The target is a DUF695 domain-containing protein from the Bacteroidota/Chlorobiota group.

Target sequence: MSWDIVLFNSNQRINSPEDVDEDLLIPVLFSEIFETHFKNIIKKDNHREIKGEDYSIMYFADDEPASNTLLFLYGENAIYPIIDLAIKNNWQVFDTALNEMIDLQNPSKNGYKNFQTYLNQILNN

Starting nanobody, numbered sequentially rather than by an antibody scheme: QWQLVESGGGLVQAGGSLRLSCTASGFDVSKNEIGWYRQTAGNEREWVALIFRGGLLFYADSVKGRFTISRDNAKNTVYLQMNSLKPEDTAVYYCTARLVDRETGESYRYWGQGTPVTVSS

Computed backbone of the complex, before any changes:
Amino acid sequence: MSWDIVLFNSNQRINSPEDVDEDLLIPVLFSEIFETHFKNIIKKDNHREIKGEDYSIMYFADDEPASNTLLFLYGENAIYPIIDLAIKNNWQVFDTALNEMIDLQNPSKNGYKNFQTYLNQILNN
Amino acid sequence: QWQLVESGGGLVQAGGSLRLSCTASGFDVSKNEIGWYRQTAGNEREWVALIFRGGLLFYADSVKGRFTISRDNAKNTVYLQMNSLKPEDTAVYYCTARLVDRETGESYRYWGQGTPVTVSS
């Protein structure tokens, strides 16, 4: 099961989805930024997969600029390259399972460990 | 000029299902954030589900896995499918959109009239 996150390109402080004004988000070409930064991207139709040693990140390519995008993370180490990019580009990172923003300076606070706890709760109920 | 009209509310037993509809006029649901809030007696409105104009979906913790928001652009209508309903889902459900005010250039959240949902135990 993937750990699903959303990237937001915005100067607006985002705390939860209902606070987002899409007109204040700033469009970028996420696919181009990913392709510039990552060297091992598998392409099939509009699907993209960034492959790391012990992780992968799946996303859908788009030819038009967008202000937000959804990423499907597999493996604990998938989040760290994304955090690096988010810091470099001033992006905000939202965890869709926990409905929380990821603290880019302290990702363990609400990162993969909290996602694993969430998974254990829903799988055991 | 523009309107949001909800329908589909009613009385249902716990564990049941309802589908709410919200038909927009005066603007396109495909070009604006649309969603649902609800209000229980004595409380502020709380968000339930949102669909962004790019198609991203967001759900409040209390409804994840039970509610589904969807959009039919041809009918200019947004739906909220509510499954596995609980008594605590009892509320007035409001359709909402974020629209730009022509005069100020600012965007604001706008509301329909509401449709009541009662879930009995």
């Amino acid at each position: 099961m993937s750990w699903d996150i959303v990237l937001f390109n915005s100067n607006q402080r985002i705390n939860s989805p209902e606070d987002v004004d899409e007109d204040l988000l700033i469009p970028v070409l996420f696919s181009e930024i990913f392709e510039t930064h990552f060297k091992n991207i598998i392409k099939k139709d509009n699907h993209r997969e960034i492959k790391g040693e012990d992780y992968s990140i799946m996303y859908f390519a788009d030819d038009e600029p967008a202000s937000n995008t959804l990423l499907f993370l597999y493996g604990e180490n998938a989040i760290y390259p994304i955090i690096d990019l988010a810091i470099k580009n001033n992006w905000q990172v939202f965890d869709t399972a926990l409905n929380e923003m990821i603290d880019l300076q302290n990702p363990s606070k609400n990162g993969y460990k909290n996602f694993q706890t969430y998974l254990n709760q829903i799988l055991n109920n | 000029q523009w309107q949001l009209v909800e329908s589909g509310g009613g009385l249902v037993q716990a564990g049941g299902s309802l589908r709410l509809s919200c038909t927009a006029s005066g603007f396109d649901v495909s070009k604006n954030e649309i969603g649902w809030y609800r209000q229980t007696a004595g409380n502020e409105r709380e968000w339930v589900a949102l669909i962004f104009r790019g198609g991203l979906l967001f759900y409040a913790d209390s409804v994840k896995g039970r509610f589904t928001i969807s959009r039919d652009n041809a009918k200019n209508t947004v739906y909220l499918q509510m499954n596995s309903l609980k008594p605590e889902d009892t509320a007035v459900y409001y359709c909402t959109a974020r629209l730009v005010d022509r005069e100020t250039g600012e965007s604001y959240r706008y509301w329909g009239q509401g449709t009541p949902v009662t879930v009995s135990s």

Every structure and effect on binding described here is a computed prediction, not a measurement.

In the binder's CDR2, Leu56 packs against target Val6, Asn68 and Leu70. What does L56I do?

Prediction: It is expected to impair binding severely, and no reliable complex emerges. Isoleucine branches closer to the backbone, which may fit poorly in this particular design.

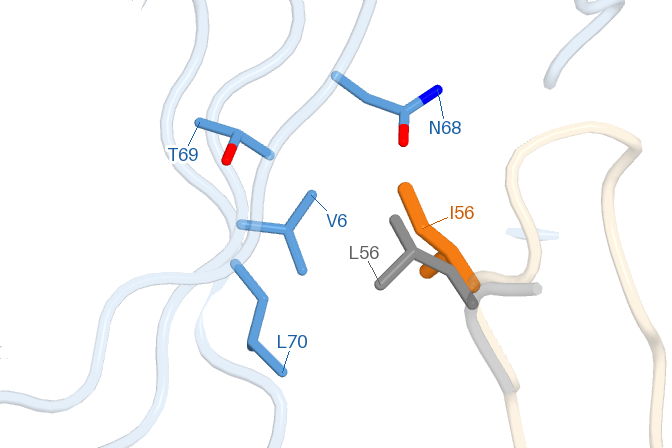
L56I overlaid on the starting pose near target Val6, Asn68 and Leu70, with the old side chain gray, the new one orange and target residues blue. Throughout, dashed lines are the polar contacts of just the one model drawn; the text counts only contacts that most of the models share.

Binder Arg53 hydrogen-bonds with target Glu22 and forms a salt bridge with Asp23. How does R53H fare?

Prediction: The variant is expected to be a far weaker binder than the start, with no dependable placement. Histidine, shorter and mostly neutral, probably cannot replace the salt bridge.

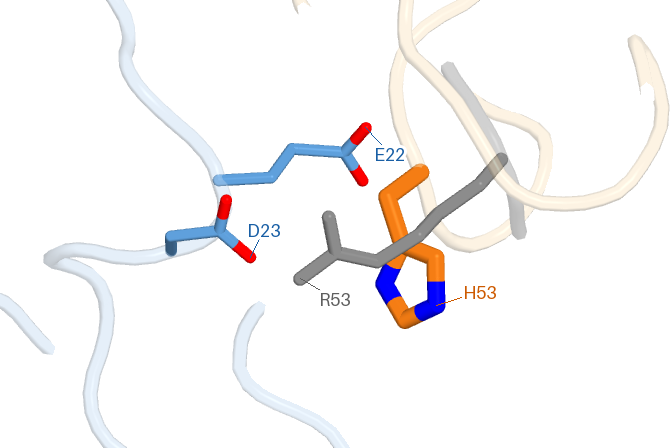
R53H overlaid on the starting pose beside target Glu22 and Asp23.

What follows from F58L, where the binder's ring rests on target Val6, Phe8, Pro17 and Phe94?

Prediction: The change is predicted to destabilize the complex greatly, leaving its geometry uncertain. Leucine is still hydrophobic but may not cover this patch as a flat ring does.

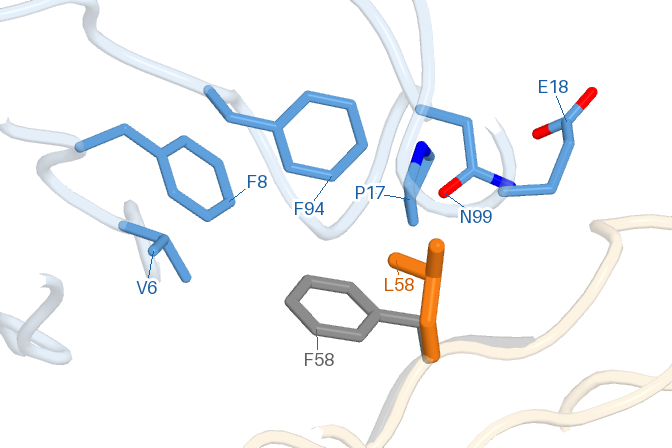
F58L in the starting pose, among target Val6, Phe8, Pro17 and Phe94.

Binder Phe52 contacts target Phe8, Val20 and Glu22, while CDR3's Arg98 touches target Asp21 and hydrogen-bonds to the backbone of Glu18 and Val20. What about F52R/R98H?

Prediction: This variant is predicted to bind much more weakly and has no convincing pose. Charge in a hydrophobic spot or lost backbone bonds could be responsible; the trial cannot separate them.

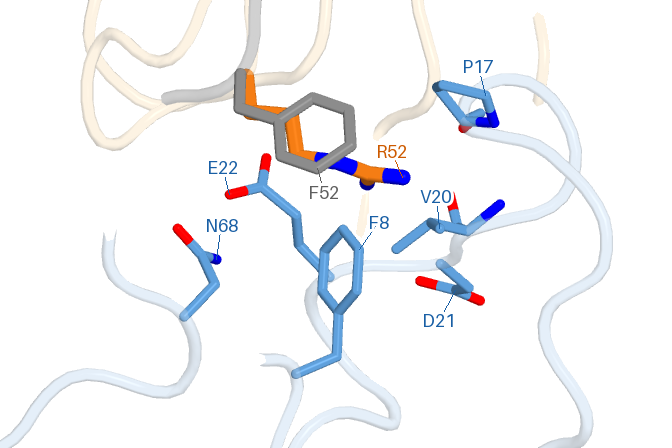
F52R overlaid on the starting pose near target Phe8, Val20 and Glu22.

How does R53N affect the binder, replacing the arginine that engages target Glu22 and Asp23?

Prediction: A large impairment of binding is expected, and the new contacts are uncertain. Like histidine, asparagine can hydrogen-bond but lacks the reach and charge these acidic residues seem to favor.

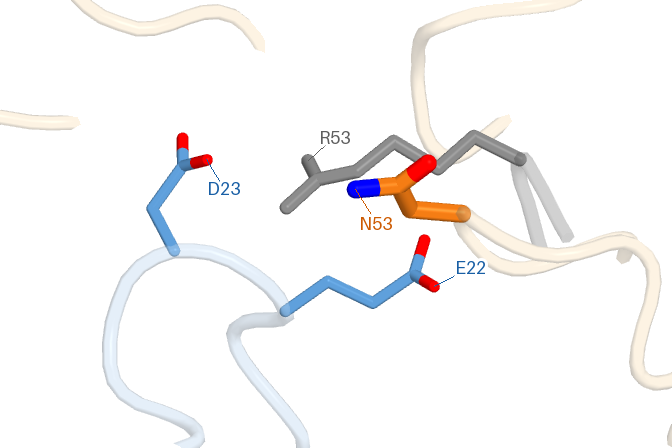
R53N in the starting pose beside target Glu22 and Asp23.

Binder Arg98 and Arg109 both hydrogen-bond to the target backbone at Glu18, and Arg98 also reaches Val20. What happens with R98H/R109N?

Prediction: The pair is predicted to destabilize the complex severely, and the nanobody cannot be placed with confidence. The shorter side chains may fail to reach the target loop, and the loss of positive charge may also matter.

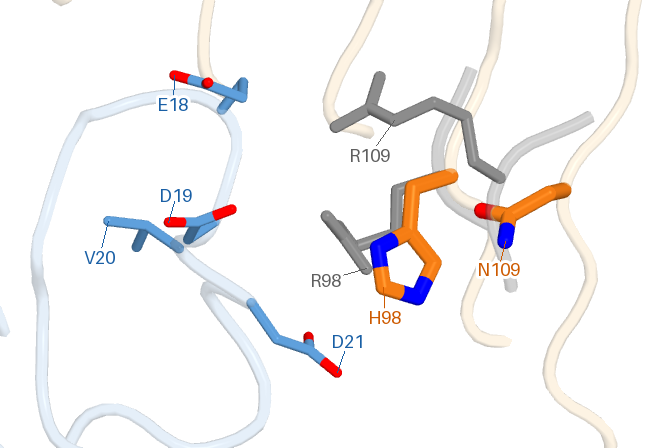
R98H/R109N overlaid on the starting pose along target Glu18 to Asp21.

Binder Leu56 and Phe58 share target Val6 and also cover Leu70 and Phe94, respectively. What is the effect of L56Q/F58I?

Prediction: A far weaker binder is expected, without a trustworthy pose. Adding polarity while removing a ring plausibly spoils the hydrophobic packing.

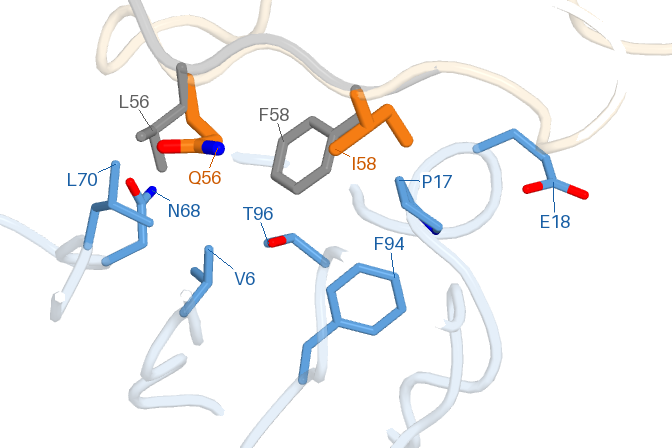
L56Q/F58I in the starting pose near target Val6, Leu70 and Phe94.

F58W enlarges the binder ring that lies against target Val6, Phe8, Pro17 and Phe94. How does it compare?

Prediction: It is predicted to bind far more weakly, so the start remains the running best. No clear arrangement emerges, but the results for leucine and tryptophan together suggest a site that is particular about size and shape.

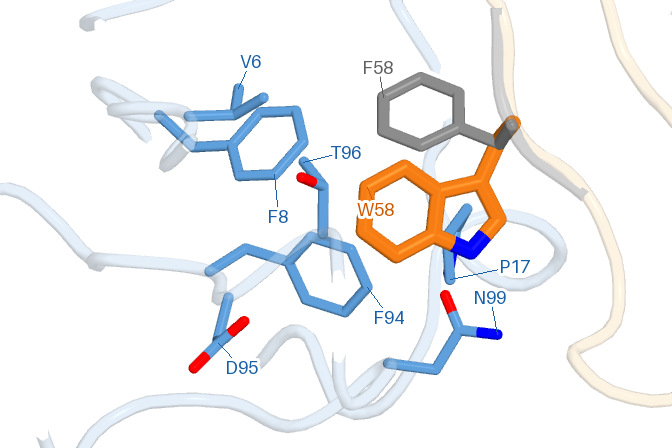
F58W overlaid on the starting pose among target Val6, Phe8, Pro17 and Phe94.

Val100, in the binder's CDR3, only grazes target Asp23. What does V100R do?

Prediction: It is predicted to improve binding greatly and is carried forward in the running best. Arg100 forms salt bridges with target Asp21 and Asp23 and packs against the latter. Its length and positive charge probably exploit an acidic patch that valine could hardly reach.

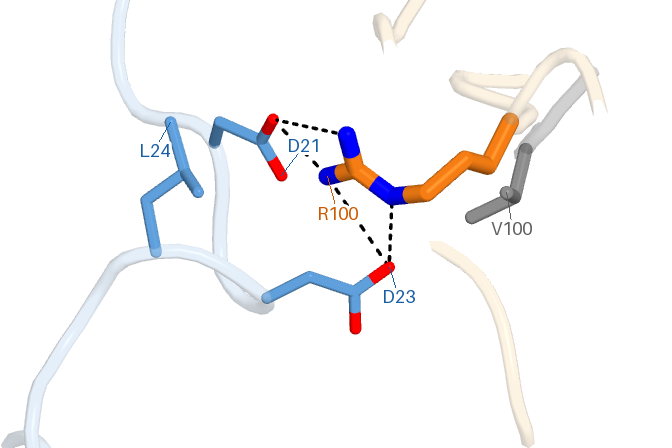
V100R beside target Asp21, Asp23 and Leu24.

How does the running best respond to F52H, at the ring touching target Phe8, Val20 and Glu22?

Prediction: Much weaker binding is expected. His52 keeps those neighbors and adds a hydrogen bond to the target's Pro17 backbone. However, binder Trp47 loses its bond to target Glu18, and binder Leu50 and Leu56 lose contact with target Pro17 and Leu70, respectively. The smaller, polar ring may unsettle the surrounding fit.

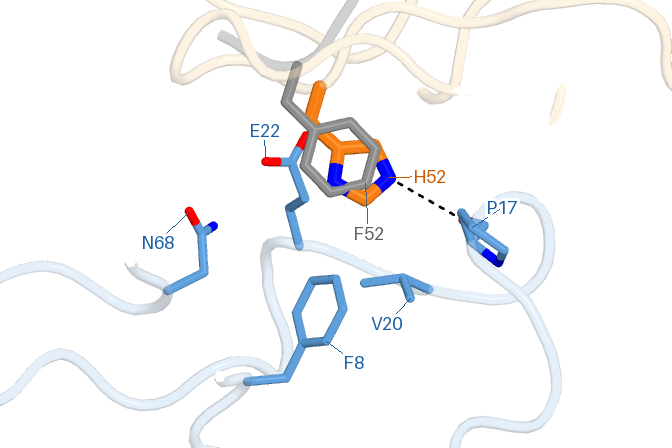
F52H among target Phe8, Pro17, Val20 and Glu22.

Binder Gly54, in CDR2, scarcely meets target Glu22, and binder Arg109 bonds to the target's Glu18 backbone. What comes of G54Y/R109N?

Prediction: Together they are predicted to destabilize the complex greatly. Tyr54 rests on target Ala66, but Asn109 makes no lasting contact. Hydrogen bonds also disappear from binder Arg53 to the target's Glu22 backbone and from binder Lys64 to target Asn99. The added packing apparently cannot offset these losses.

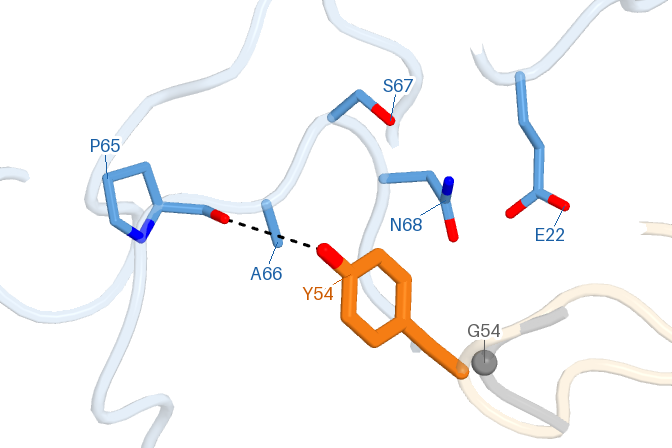
G54Y near target Glu22, Ala66 and Asn68.

The backbone of binder Tyr59 bonds to target Asn99, while binder Arg98 holds the target backbone at Glu18 and Val20. How does Y59H/R98H fare?

Prediction: It is expected to be a far weaker binder, with no reliable pose. R98H is a recurring suspect, but it is never tested alone.

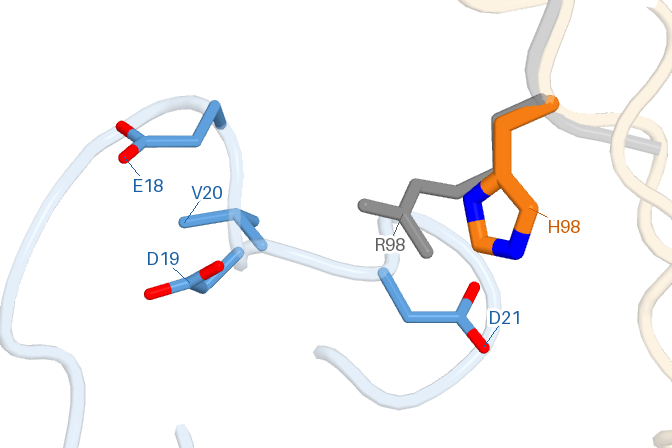
R98H overlaid on the running best's pose along target Glu18 to Asp21.

Glu33, in the binder's CDR1, brushes target Val20 and Glu22, and binder Phe58 covers the patch around target Phe94. What about E33D/F58Y?

Prediction: These changes are predicted to impair binding severely, and the interface is left unresolved. Tyrosine's hydroxyl may suit the nonpolar patch poorly, though the shortened acid could contribute.

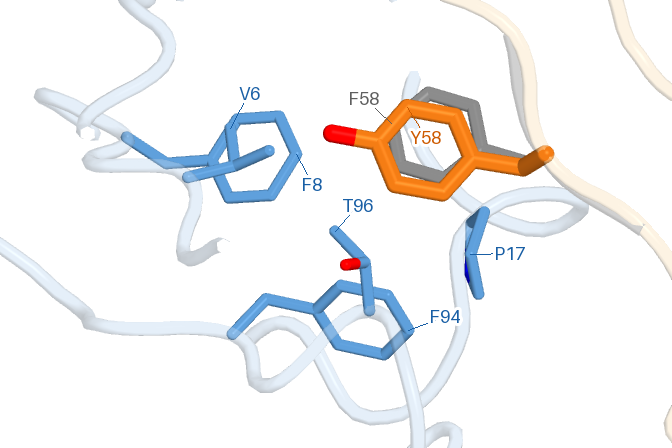
F58Y in the running best's pose among target Val6, Phe8, Pro17 and Phe94.

E33K/R98F replaces the binder's glutamate near target Val20 and Glu22, along with the arginine bonded to that loop's backbone. What results?

Prediction: Binding is predicted to stay about the same, and neither change is kept. Phe98 only skims target Glu18, but Lys33 bonds to the target backbone at Pro17, Glu18 and Val20, perhaps taking over arginine's role. Binder Tyr37 gains a hydrogen bond to target Glu18, while binder Trp47, Lys64 and Ser107 lose bonds.

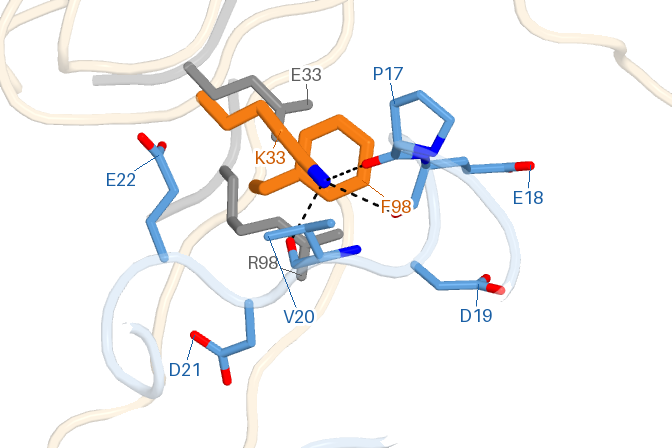
E33K/R98F along target Pro17 to Glu22.

Binder Ile34, in CDR1, has no persistent target contact, whereas binder Leu56 meets target Val6, Asn68 and Leu70. What does I34M/L56I do?

Prediction: The variant is predicted to bind more tightly, and both changes join V100R in the running best. Ile56 keeps leucine's partners and adds target Thr69, Met34 stays off the interface, and binder Arg53 loses its bond to the target's Glu22 backbone. The contacts do not explain the contrast with L56I alone; the effect may depend on Met34, Arg100 or both.

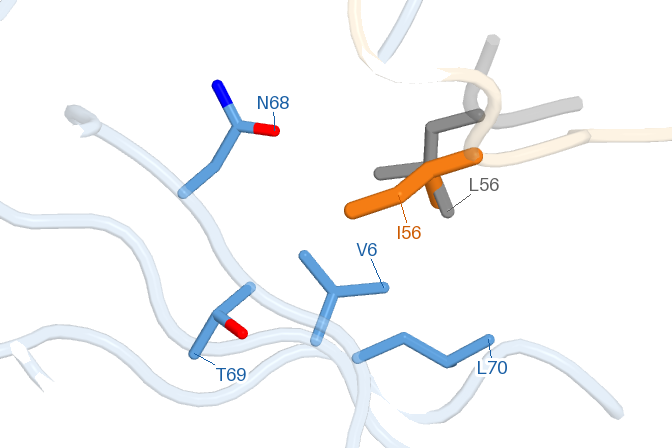
L56I among target Val6, Asn68, Thr69 and Leu70.

What is the effect of E33R, where the binder's glutamate lightly touches target Val20 and Glu22?

Prediction: A weaker binder is expected. Arg33 bonds to the target backbone at Pro17 and Glu18, and binder Tyr37 gains a bond to Glu18. Yet binder Arg98 and Ser107 lose their bonds to target Val20 and Asp21, respectively. Arg33 and Arg98 may compete for the same loop.

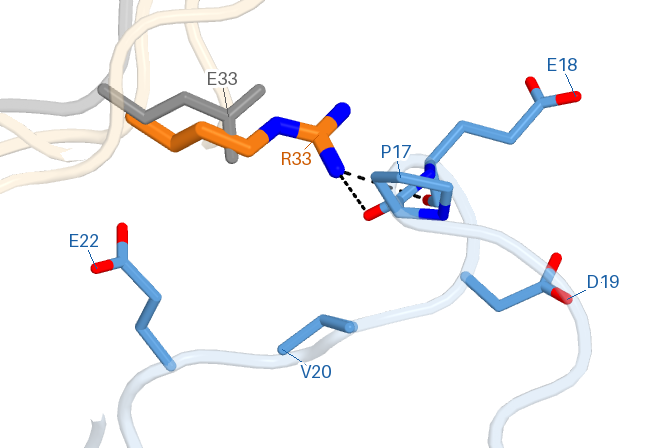
E33R near target Pro17, Glu18 and Val20.

Ser107, in the binder's CDR3, hydrogen-bonds to target Asp21. How does S107K compare?

Prediction: It is predicted to bind much more weakly. Lys107 trades that bond for packing against target Asp21 and a salt bridge with Asp23, and binder Arg53 regains its bond to the target's Glu22 backbone. These contacts do not account for so large a loss, although crowding with binder Arg100 is possible.

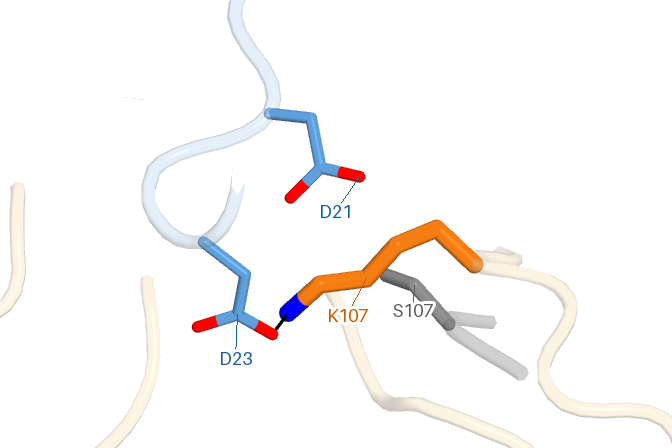
S107K beside target Asp21 and Asp23.

The best design overall carries I34M/L56I/V100R. It has a confidently modelled interface and is predicted to bind far more tightly than the start.

Final sequence: QWQLVESGGGLVQAGGSLRLSCTASGFDVSKNEMGWYRQTAGNEREWVALIFRGGILFYADSVKGRFTISRDNAKNTVYLQMNSLKPEDTAVYYCTARLRDRETGESYRYWGQGTPVTVSS

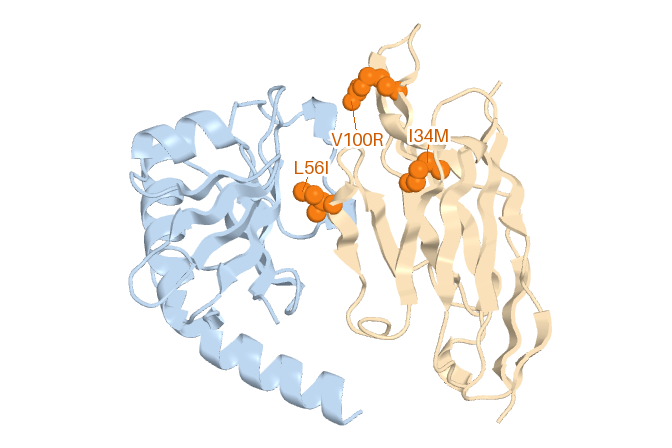
The final complex, with the target pale blue, the binder pale orange and the I34M/L56I/V100R side chains as orange spheres.

The predictions favor a binder that matches two surfaces. The target's hydrophobic patch around Val6, Phe8, Pro17, Leu70 and Phe94 calls for closely fitting nonpolar side chains in CDR2: phenylalanine at 52 and 58, and leucine at 56, or isoleucine when Met34 and Arg100 are present.

The target's acidic stretch from Glu18 to Asp23 favors long, positive side chains. Binder Arg53 and Arg100 supply salt bridges, Arg98 and Arg109 bond to the backbone, and a small, polar Ser107 completes the set. Binder Trp47, Leu50, Tyr59, Asp61 and Lys64 add contacts whose individual value is untested.

The predictions argue against resizing the ring at 58, adding polarity over the hydrophobic patch, or shortening the arginines without a substitute hydrogen-bond donor. Extra positive charge appears to help where it has room, as at 100, but not where it may compete with existing partners, as with Arg33 or Lys107.